User: How can a binder grip a surface that mixes exposed leucines, open backbone groups and patches of both charges? The target is an EGF-like domain-containing protein from Bdelloidea, and the design is a 93-residue minibinder.

Target: MTDGMPRHCVPECKNNGTCISQNTCSCPSGYTGPTCEVQSVELCPDNETRGKKLHLLVTFGNGSSQYSQATPDRFNFSTSYTQQFQPITYDGSFSFINRINDDTKGAWHTDATDHTGDPGGYMFLVNADPRPGQFYNSTVNNLCIGLRYEFSAYLANIVRPFGTIKPNVRFEIRSPPPENRLIVQSFSGEVPEEKTLTWRKYGLSFIAPSSTIVLLMISNAPGGGGNDLAIDDIAFTVCSNKDSGFCPSK

Starting binder: MSDGEIDSSSGRASMDFLQLVLRMVPLESLDEEDEREIIRHAKRFYRDGDPGKRRRLRIDDDGDVTVTADDATPEDEEFARELAELIRRLRRR

Computed backbone of the complex, before any changes:
């Protein structure tokens, strides 16, 4: 009994999937579905993002003053939110801050540090607006079409367990203006209140459809008390052990 | 050309720092906590809350760190020593 029939898949496997038996595709990393037609947006495995393949890293720096005087353009992003340089907070405001203020109700983590545990380390503190508003918008260039990239950030709820509105961040990848076409999105889900300020990594991965794309973080939580978060170590990297992920445009 | 010079006034300072340090250590043995510690040092190198302050460092192939700024302070020298100790520790794993 020799199987003289070649393997074939009808319809054919997409996105460089390999037909491994009759109508069964083996999908390359980042694809799923019966014909590999669905792009996954999950974060890449740690072993694919480790090291010197970063296109972007925003750490917000370190300093002696509670409020950094740096503005978003220093970190190559724009925001629809209003920067604060003093302990005044309202929806749609942000600060680069190394110590969280006392909210006078005992709800905020006033003794917390940034993601790395550095007492002078700044974090991006956002008092999120219940209306959709982009608090982070950055353009990245020199992507290699067809490679997988990861857009991520560490997020923490600055509120202790008071039962307030929990932040929820929509991560979006879009084509640049004037198109502004949504390519992929993913949601952090509710960022939980914790007894101590707790950082977790959130984001998405995607296959680059062009050499230039826009990275967005948008508030996606209902209105009410709470909806305040800290953000640190915003990163954009290629998900590859062997490719630098840089393709200079001509 | 210089394989180890970094300057905190660069718009890519955090990226340049991370890339330089990661070239000096065995990547296959790093875990998430090691990377977090390296990023912590990148934040301390990039003293953005002090916009008139800058650091310049050289890291050689042996993992030794030298402050190269004209106006280096004792704090800059201590940072260089701490970074060299980190690199040596990570290499010994």
């Amino acid at each position: 009994m020799t199987d003289g029939m070649p393997r074939h898949c009808v319809p054919e496997c997409k996105n460089n999937g390999t037909c491994i038996s009759q109508n069964t595709c083996s999908c390359p990393s980042g694809y799923t579905g019966p014909t590999c037609e669905v792009q996954s947006v999950e974060l890449c495995p740690d072993n694919e993002t480790r090291g010197k393949k970063l296109h972007l890293l925003v750490t917000f720096g370190n300093g002696s003053s509670q409020y950094s005087q740096a503005t978003p353009d220093r970190f190559n992003f724009s925001t629809s939110y209003t920067q604060q340089f003093q302990p005044i907070t309202y929806d749609g405001s942000f600060s680069f801050i190394n110590r969280i203020n006392d909210d006078t109700k005992g709800a905020w983590h006033t003794d917390a540090t940034d993601h790395t545990g550095d007492p002078g380390g700044y974090m991006f503190l956002v008092n999120a607006d219940p209306r959709p508003g982009q608090f982070y918008n950055s353009t990245v260039n020199n992507l290699c079409i067809g490679l997988r990239y990861e857009f991520s950030a560490y997020l923490a709820n600055i509120v202790r367990p008071f039962g307030t509105i929990k932040p929820n961040v929509r991560f979006e990848i879009r084509s640049p203006p004037p198109e502004n076409r949504l390519i992929v999105q993913s949601f952090s889900g509710e960022v939980p209140e914790e007894k101590t300020l707790t950082w977790r990594k959130y984001g998405l991965s995607f296959i680059a459809p062009s050499s230039t794309i826009v990275l967005l973080m948008i508030s996606n939580a209902p209105g009410g008390g709470g909806n305040d978060l800290a953000i640190d170590d915003i990163a954009f990297t290629v998900c590859s052990n062997k490719d630098s992920g840089f393709c200079p445009s001509k | 050309m210089s394989d180890g010079e970094i300057d905190s006034s660069s718009g890519r300072a955090s990226m340049d720092f991370l890339q330089l340090v990661l070239r000096m250590v065995p990547l296959e043995s790093l875990d998430e906590e090691d990377e977090r510690e390296i990023i912590r040092h990148a934040k301390r190198f990039y003293r953005d809350g002090d916009p008139g302050k800058r650091r310049r460092l050289r890291i050689d192939d042996d993992g030794d760190v030298t402050v190269t700024a004209d106006d280096a302070t004792p704090e800059d020298e201590e940072f260089a020593r701490e970074l060299a100790e980190l690199i040596r520790r990570l290499r010994r794993r």

Model: It has to match each patch separately. The binder's first helix lays Met15 and Leu18 against the target's Leu54 to Leu57 stretch, while its second helix brings Arg36, Arg40 and Lys43 to an acidic region around target Asp114 to Asp118. All structures and shifts in binding here are computed, not measured.

User: Tell me if R40M compromises binding.

Model: Yes, predicted binding is compromised. Binder Arg40 hydrogen-bonds to the backbone of target Thr116 and lies against Asp118 in the same loop. Methionine offers neither that donor nor a positive charge, a plausible cause, though this variant cannot be placed reliably on the target. The starting design remains the parent sequence, the best so far.

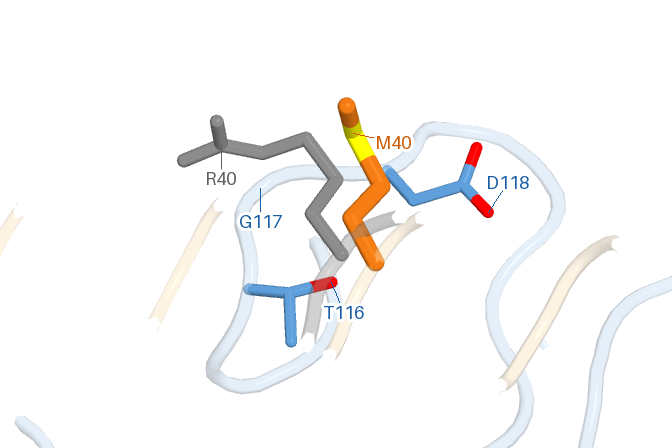
R40M near target Thr116 and Asp118, with the old side chain gray, the new one orange and target residues blue. In every panel, a dashed line is a polar contact in that particular model; some don't hold up in repeat predictions, and the text doesn't count them.

User: Were the binder to carry R12L/R36G, how would it fare?

Model: Likely far worse than the parent sequence. Binder Arg12, in a loop, has no lasting contact, whereas Arg36 hydrogen-bonds to target His115. Glycine would remove that bond and may loosen the second helix, but with two changes and no dependable model of the complex, neither can be singled out.

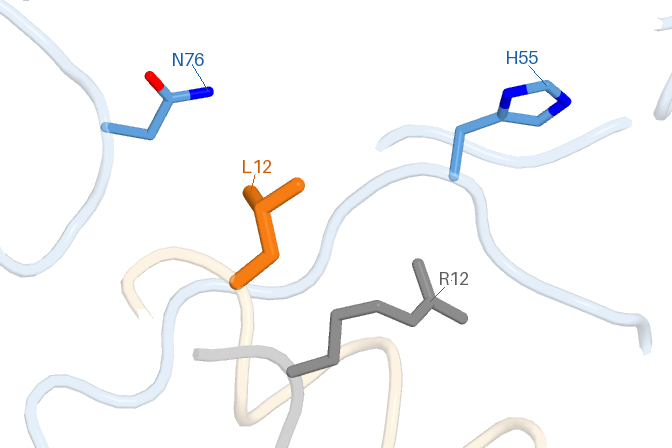
R12L with target His55 and Asn76.

User: Does binding get worse or better with R23H/L27A?

Model: Better, most likely. Binder position 23, in the first helix, makes no stable contact before or after, and Ala27 in the following loop only grazes target Gly51. The contacts do not explain the gain. Both changes enter the parent sequence.

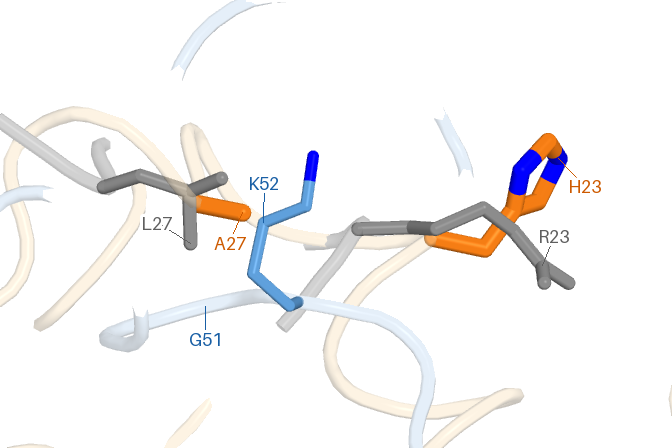
R23H/L27A with target Gly51 and Lys52.

User: After Q19N, how well does this binder bind?

Model: Probably far better than before. Asn19, in the binder's first helix, keeps glutamine's contact with target Lys53 and adds a hydrogen bond to the backbone of target Leu54. Being one methylene shorter seems to put the amide in register with that backbone. Binder Ala27 also settles against target Gly51. This change is kept.

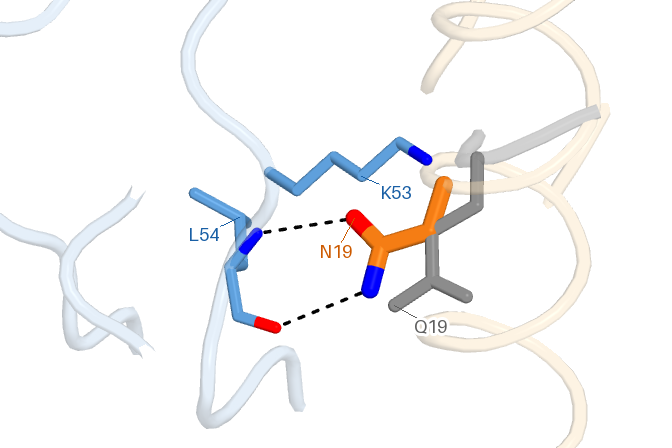
Q19N with target Lys53 and Leu54.

User: Is the G11P variant a weaker or stronger partner for the target?

Model: Stronger, by prediction. Binder Gly11 only skims target Arg74 to Asn76, whereas proline rests on Asn76. The backbone of binder Ser8 gains a hydrogen bond to target Arg74, although binder Lys43 loses its salt bridge to target Asp233. Proline may steady this binder loop in a useful shape, and it joins the parent sequence.

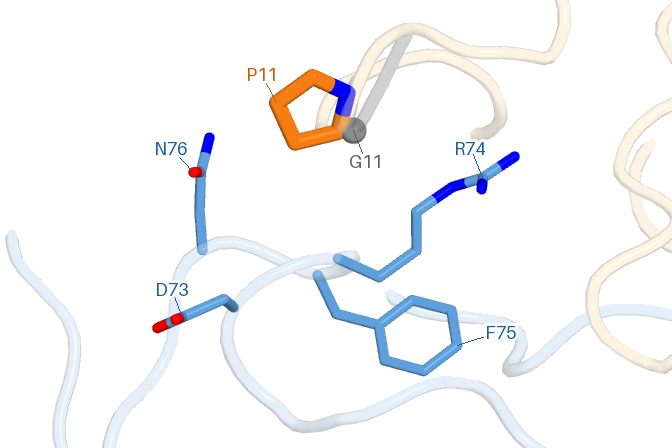
G11P with target Asp73 to Asn76.

User: Does Y46F disrupt association with the target?

Model: Yes, association is predicted to weaken. Tyr46, in a binder loop, nestles against target Gly61, Arg74 and Phe75, with hydrogen bonds to target Arg74 and Asn62. Phenylalanine holds none of these contacts steadily, suggesting that the hydroxyl anchors the whole residue. Tyrosine stays.

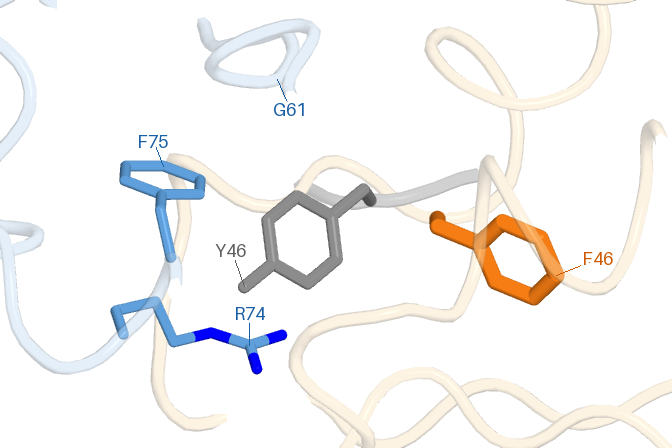
Y46F with target Gly61, Arg74 and Phe75.

User: Tell me if E35D compromises binding.

Model: Yes, modelled binding suffers. From the binder's second helix, Glu35 lies along target Arg50 and hydrogen-bonds to the backbone of target Gly51. Aspartate keeps the charge but loses the bond and hardly reaches Arg50, so length appears to matter. The change is dropped.

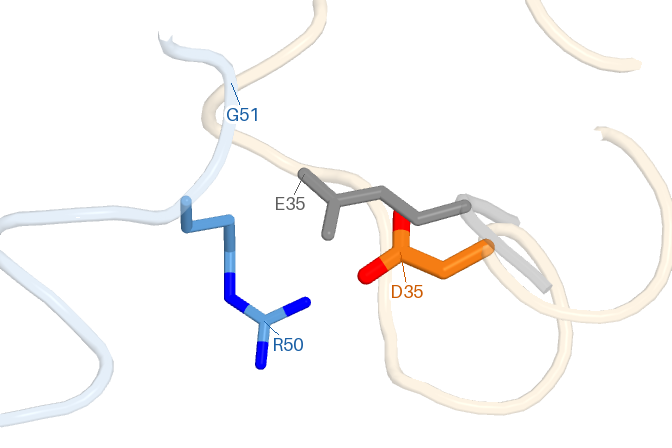
E35D with target Arg50 and Gly51.

User: Were the binder to carry L18I, how would it compare with the parent sequence?

Model: Likely worse. Both side chains touch target Leu54 and Leu57, so the contacts alone give no reason. Isoleucine branches closer to the backbone and may suit the helix or this hydrophobic patch less well. Leucine is retained.

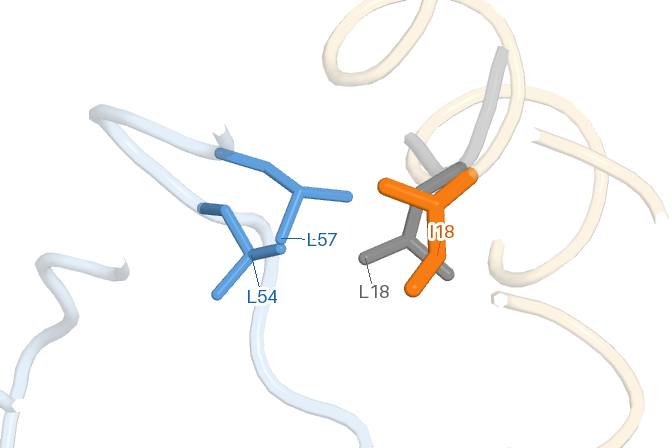
L18I with target Leu54 and Leu57.

User: Can you tell me whether binding gets worse or better with R12N?

Model: Most likely neither. Binder Arg12 brushes target Asn76, and asparagine forms a hydrogen bond to it. That bond may do little more than replace one with water. The parent sequence keeps arginine.

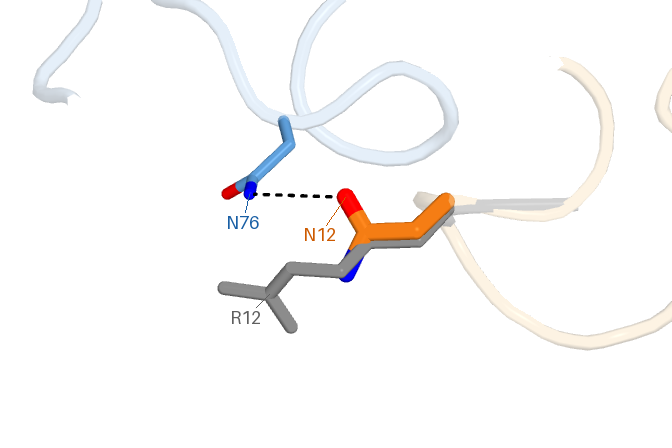
R12N with target Asn76.

User: After R36Q, how well does the binder bind?

Model: Probably less well than before. Binder Arg36 hydrogen-bonds to target His115 and presses against it and neighbouring Thr116, while glutamine scarcely meets either. Binder Lys43 regains its salt bridge to target Asp233 but loses contacts with target Thr116 and Tyr122. Arginine's reach and charge seem to suit this acidic loop, and it stays.

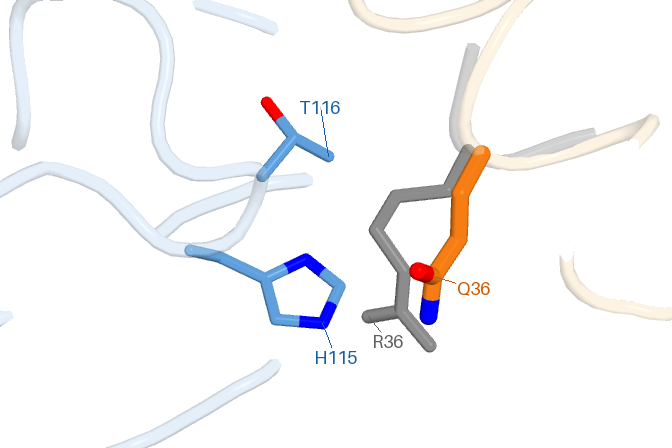
R36Q with target His115 and Thr116.

User: Is the L18I/L30V variant a weaker or stronger partner?

Model: Much weaker, the prediction suggests. Binder Ile18 still meets target Leu54 and Leu57, and binder loop position 30 only grazes target Arg50 either way. However, binder Glu35 loses its hold on target Arg50 and Gly51, and binder Pro11 leaves target Asn76. Since L18I alone costs less, L30V probably adds harm in this pairing. Neither is kept.

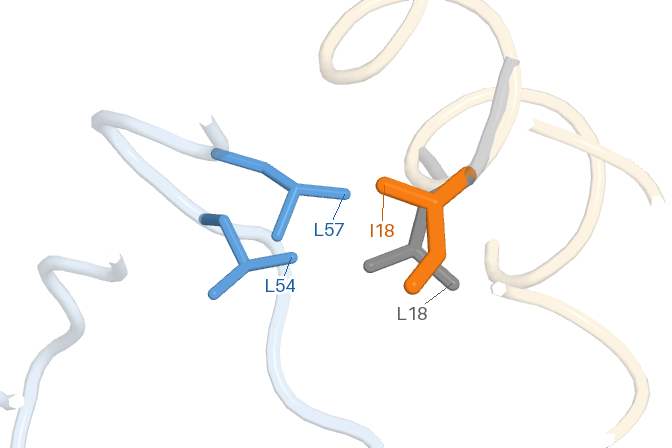
L18I with target Leu54 and Leu57.

User: Does L22Y/R40Y disrupt association?

Model: Yes, it is expected to suffer greatly. In the binder's first helix, Tyr22 extends leucine's contact with target Gly51 to target Lys52 and Leu54. Binder Tyr40 still lies against target Thr116 and Asp118 but lacks arginine's charge and its bond to the backbone. That loss would fit the R40M result, though bulk at position 22 may also hurt. The parent sequence stands.

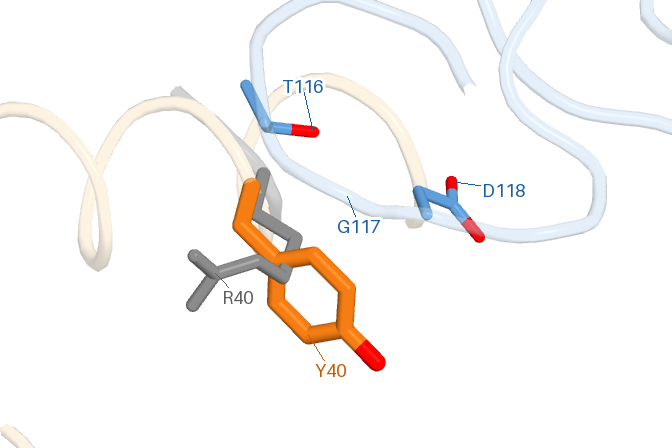
R40Y with target Thr116 to Asp118.

User: Tell me if N19D/R40I compromises binding.

Model: Yes, severely, according to the prediction. Binder Asp19 gains a salt bridge with target Lys53 but loses the hydrogen bond to target Leu54. Binder Ile40 keeps its packing yet loses the bond to target Thr116. The new charge pair apparently cannot make up for these losses, though each change's share is unknown. Both are discarded.

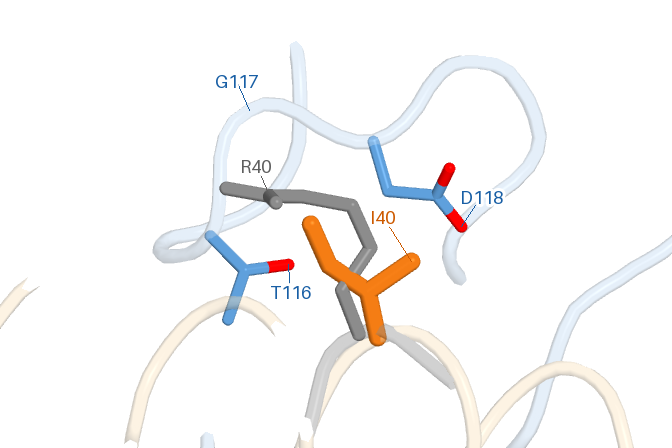
R40I with target Thr116 to Asp118.

User: Were the binder to carry S14V, how would it fare?

Model: Likely far worse than the parent sequence. Ser14, in the binder's first helix, sits against target Leu57 and Thr59 and hydrogen-bonds to the latter. Valine touches both but cannot make that bond, and binder Pro11 and Met15 lose contact with target Asn76 and Leu54, respectively. The spot seems to favor a small polar side chain, so serine remains.

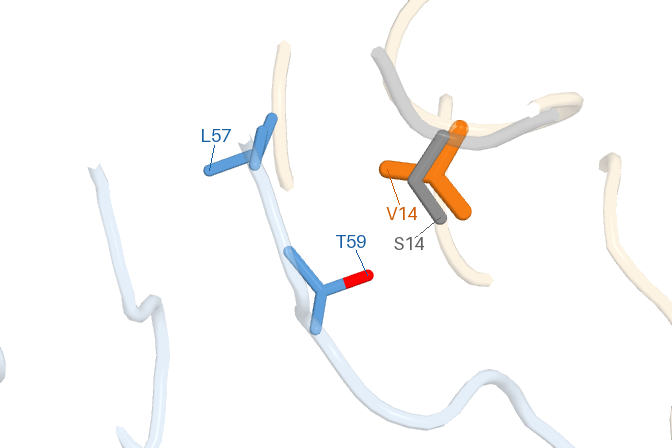
S14V with target Leu57 and Thr59.

User: Does binding get worse or better with R47S?

Model: Most likely neither. Arg47, in a binder loop, only skims target Asn62, and serine has no persistent contact, so there is probably little to lose. Binder Asp48 newly touches target Tyr122 without evident benefit. The change is not carried forward.

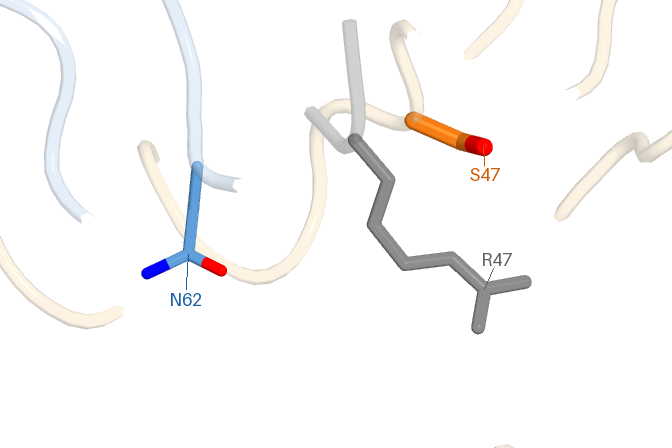
R47S with target Asn62.

User: Which design comes out best?

Model: The G11P/Q19N/R23H/L27A variant, which is predicted to bind far better than the start and has a confidently modelled interface.

Final binder: MSDGEIDSSSPRASMDFLNLVLHMVPAESLDEEDEREIIRHAKRFYRDGDPGKRRRLRIDDDGDVTVTADDATPEDEEFARELAELIRRLRRR

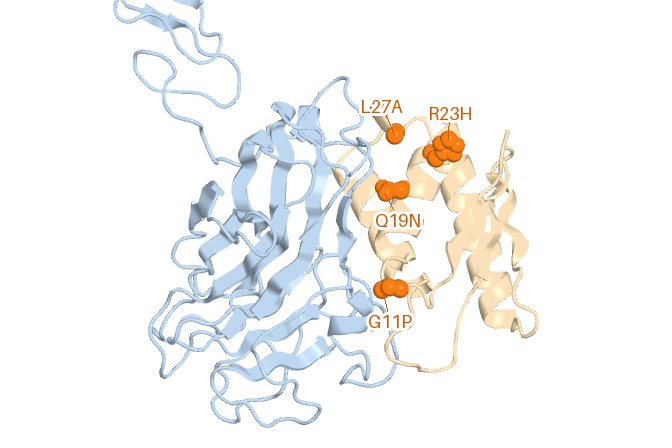
The final complex, with the target pale blue, the binder pale orange and the side chains that differ from the start as orange spheres.

User: What does this target want from a binder?

Model: The predictions favor hydrophobic packing framed by well-placed hydrogen bonds, several to the target's backbone. On the binder's first helix, that means Met15 and Leu18 over the target's leucines, a small hydroxyl at position 14 for target Thr59, and a short amide at 19 for the backbone of target Leu54.

On the second helix they favor long, charged side chains: Glu35 for target Arg50 and Gly51, and Arg36 and Arg40 for the target's His115 to Asp118 loop. Binder Lys43 pairs with target Asp114 and Asp232, though it, like Met15, is never varied. In the binder's loops, they favor tyrosine at 46 against target Arg74 and proline at 11 against target Asn76, while positions 12 and 47 tolerate the small polar replacements tried.

They argue against shortening binder Glu35, replacing Arg36 or Arg40, removing the hydroxyl of Tyr46, or putting beta-branched hydrophobic residues at 14 or 18. A conservative swap can still cost predicted binding, and an added contact does not always improve it.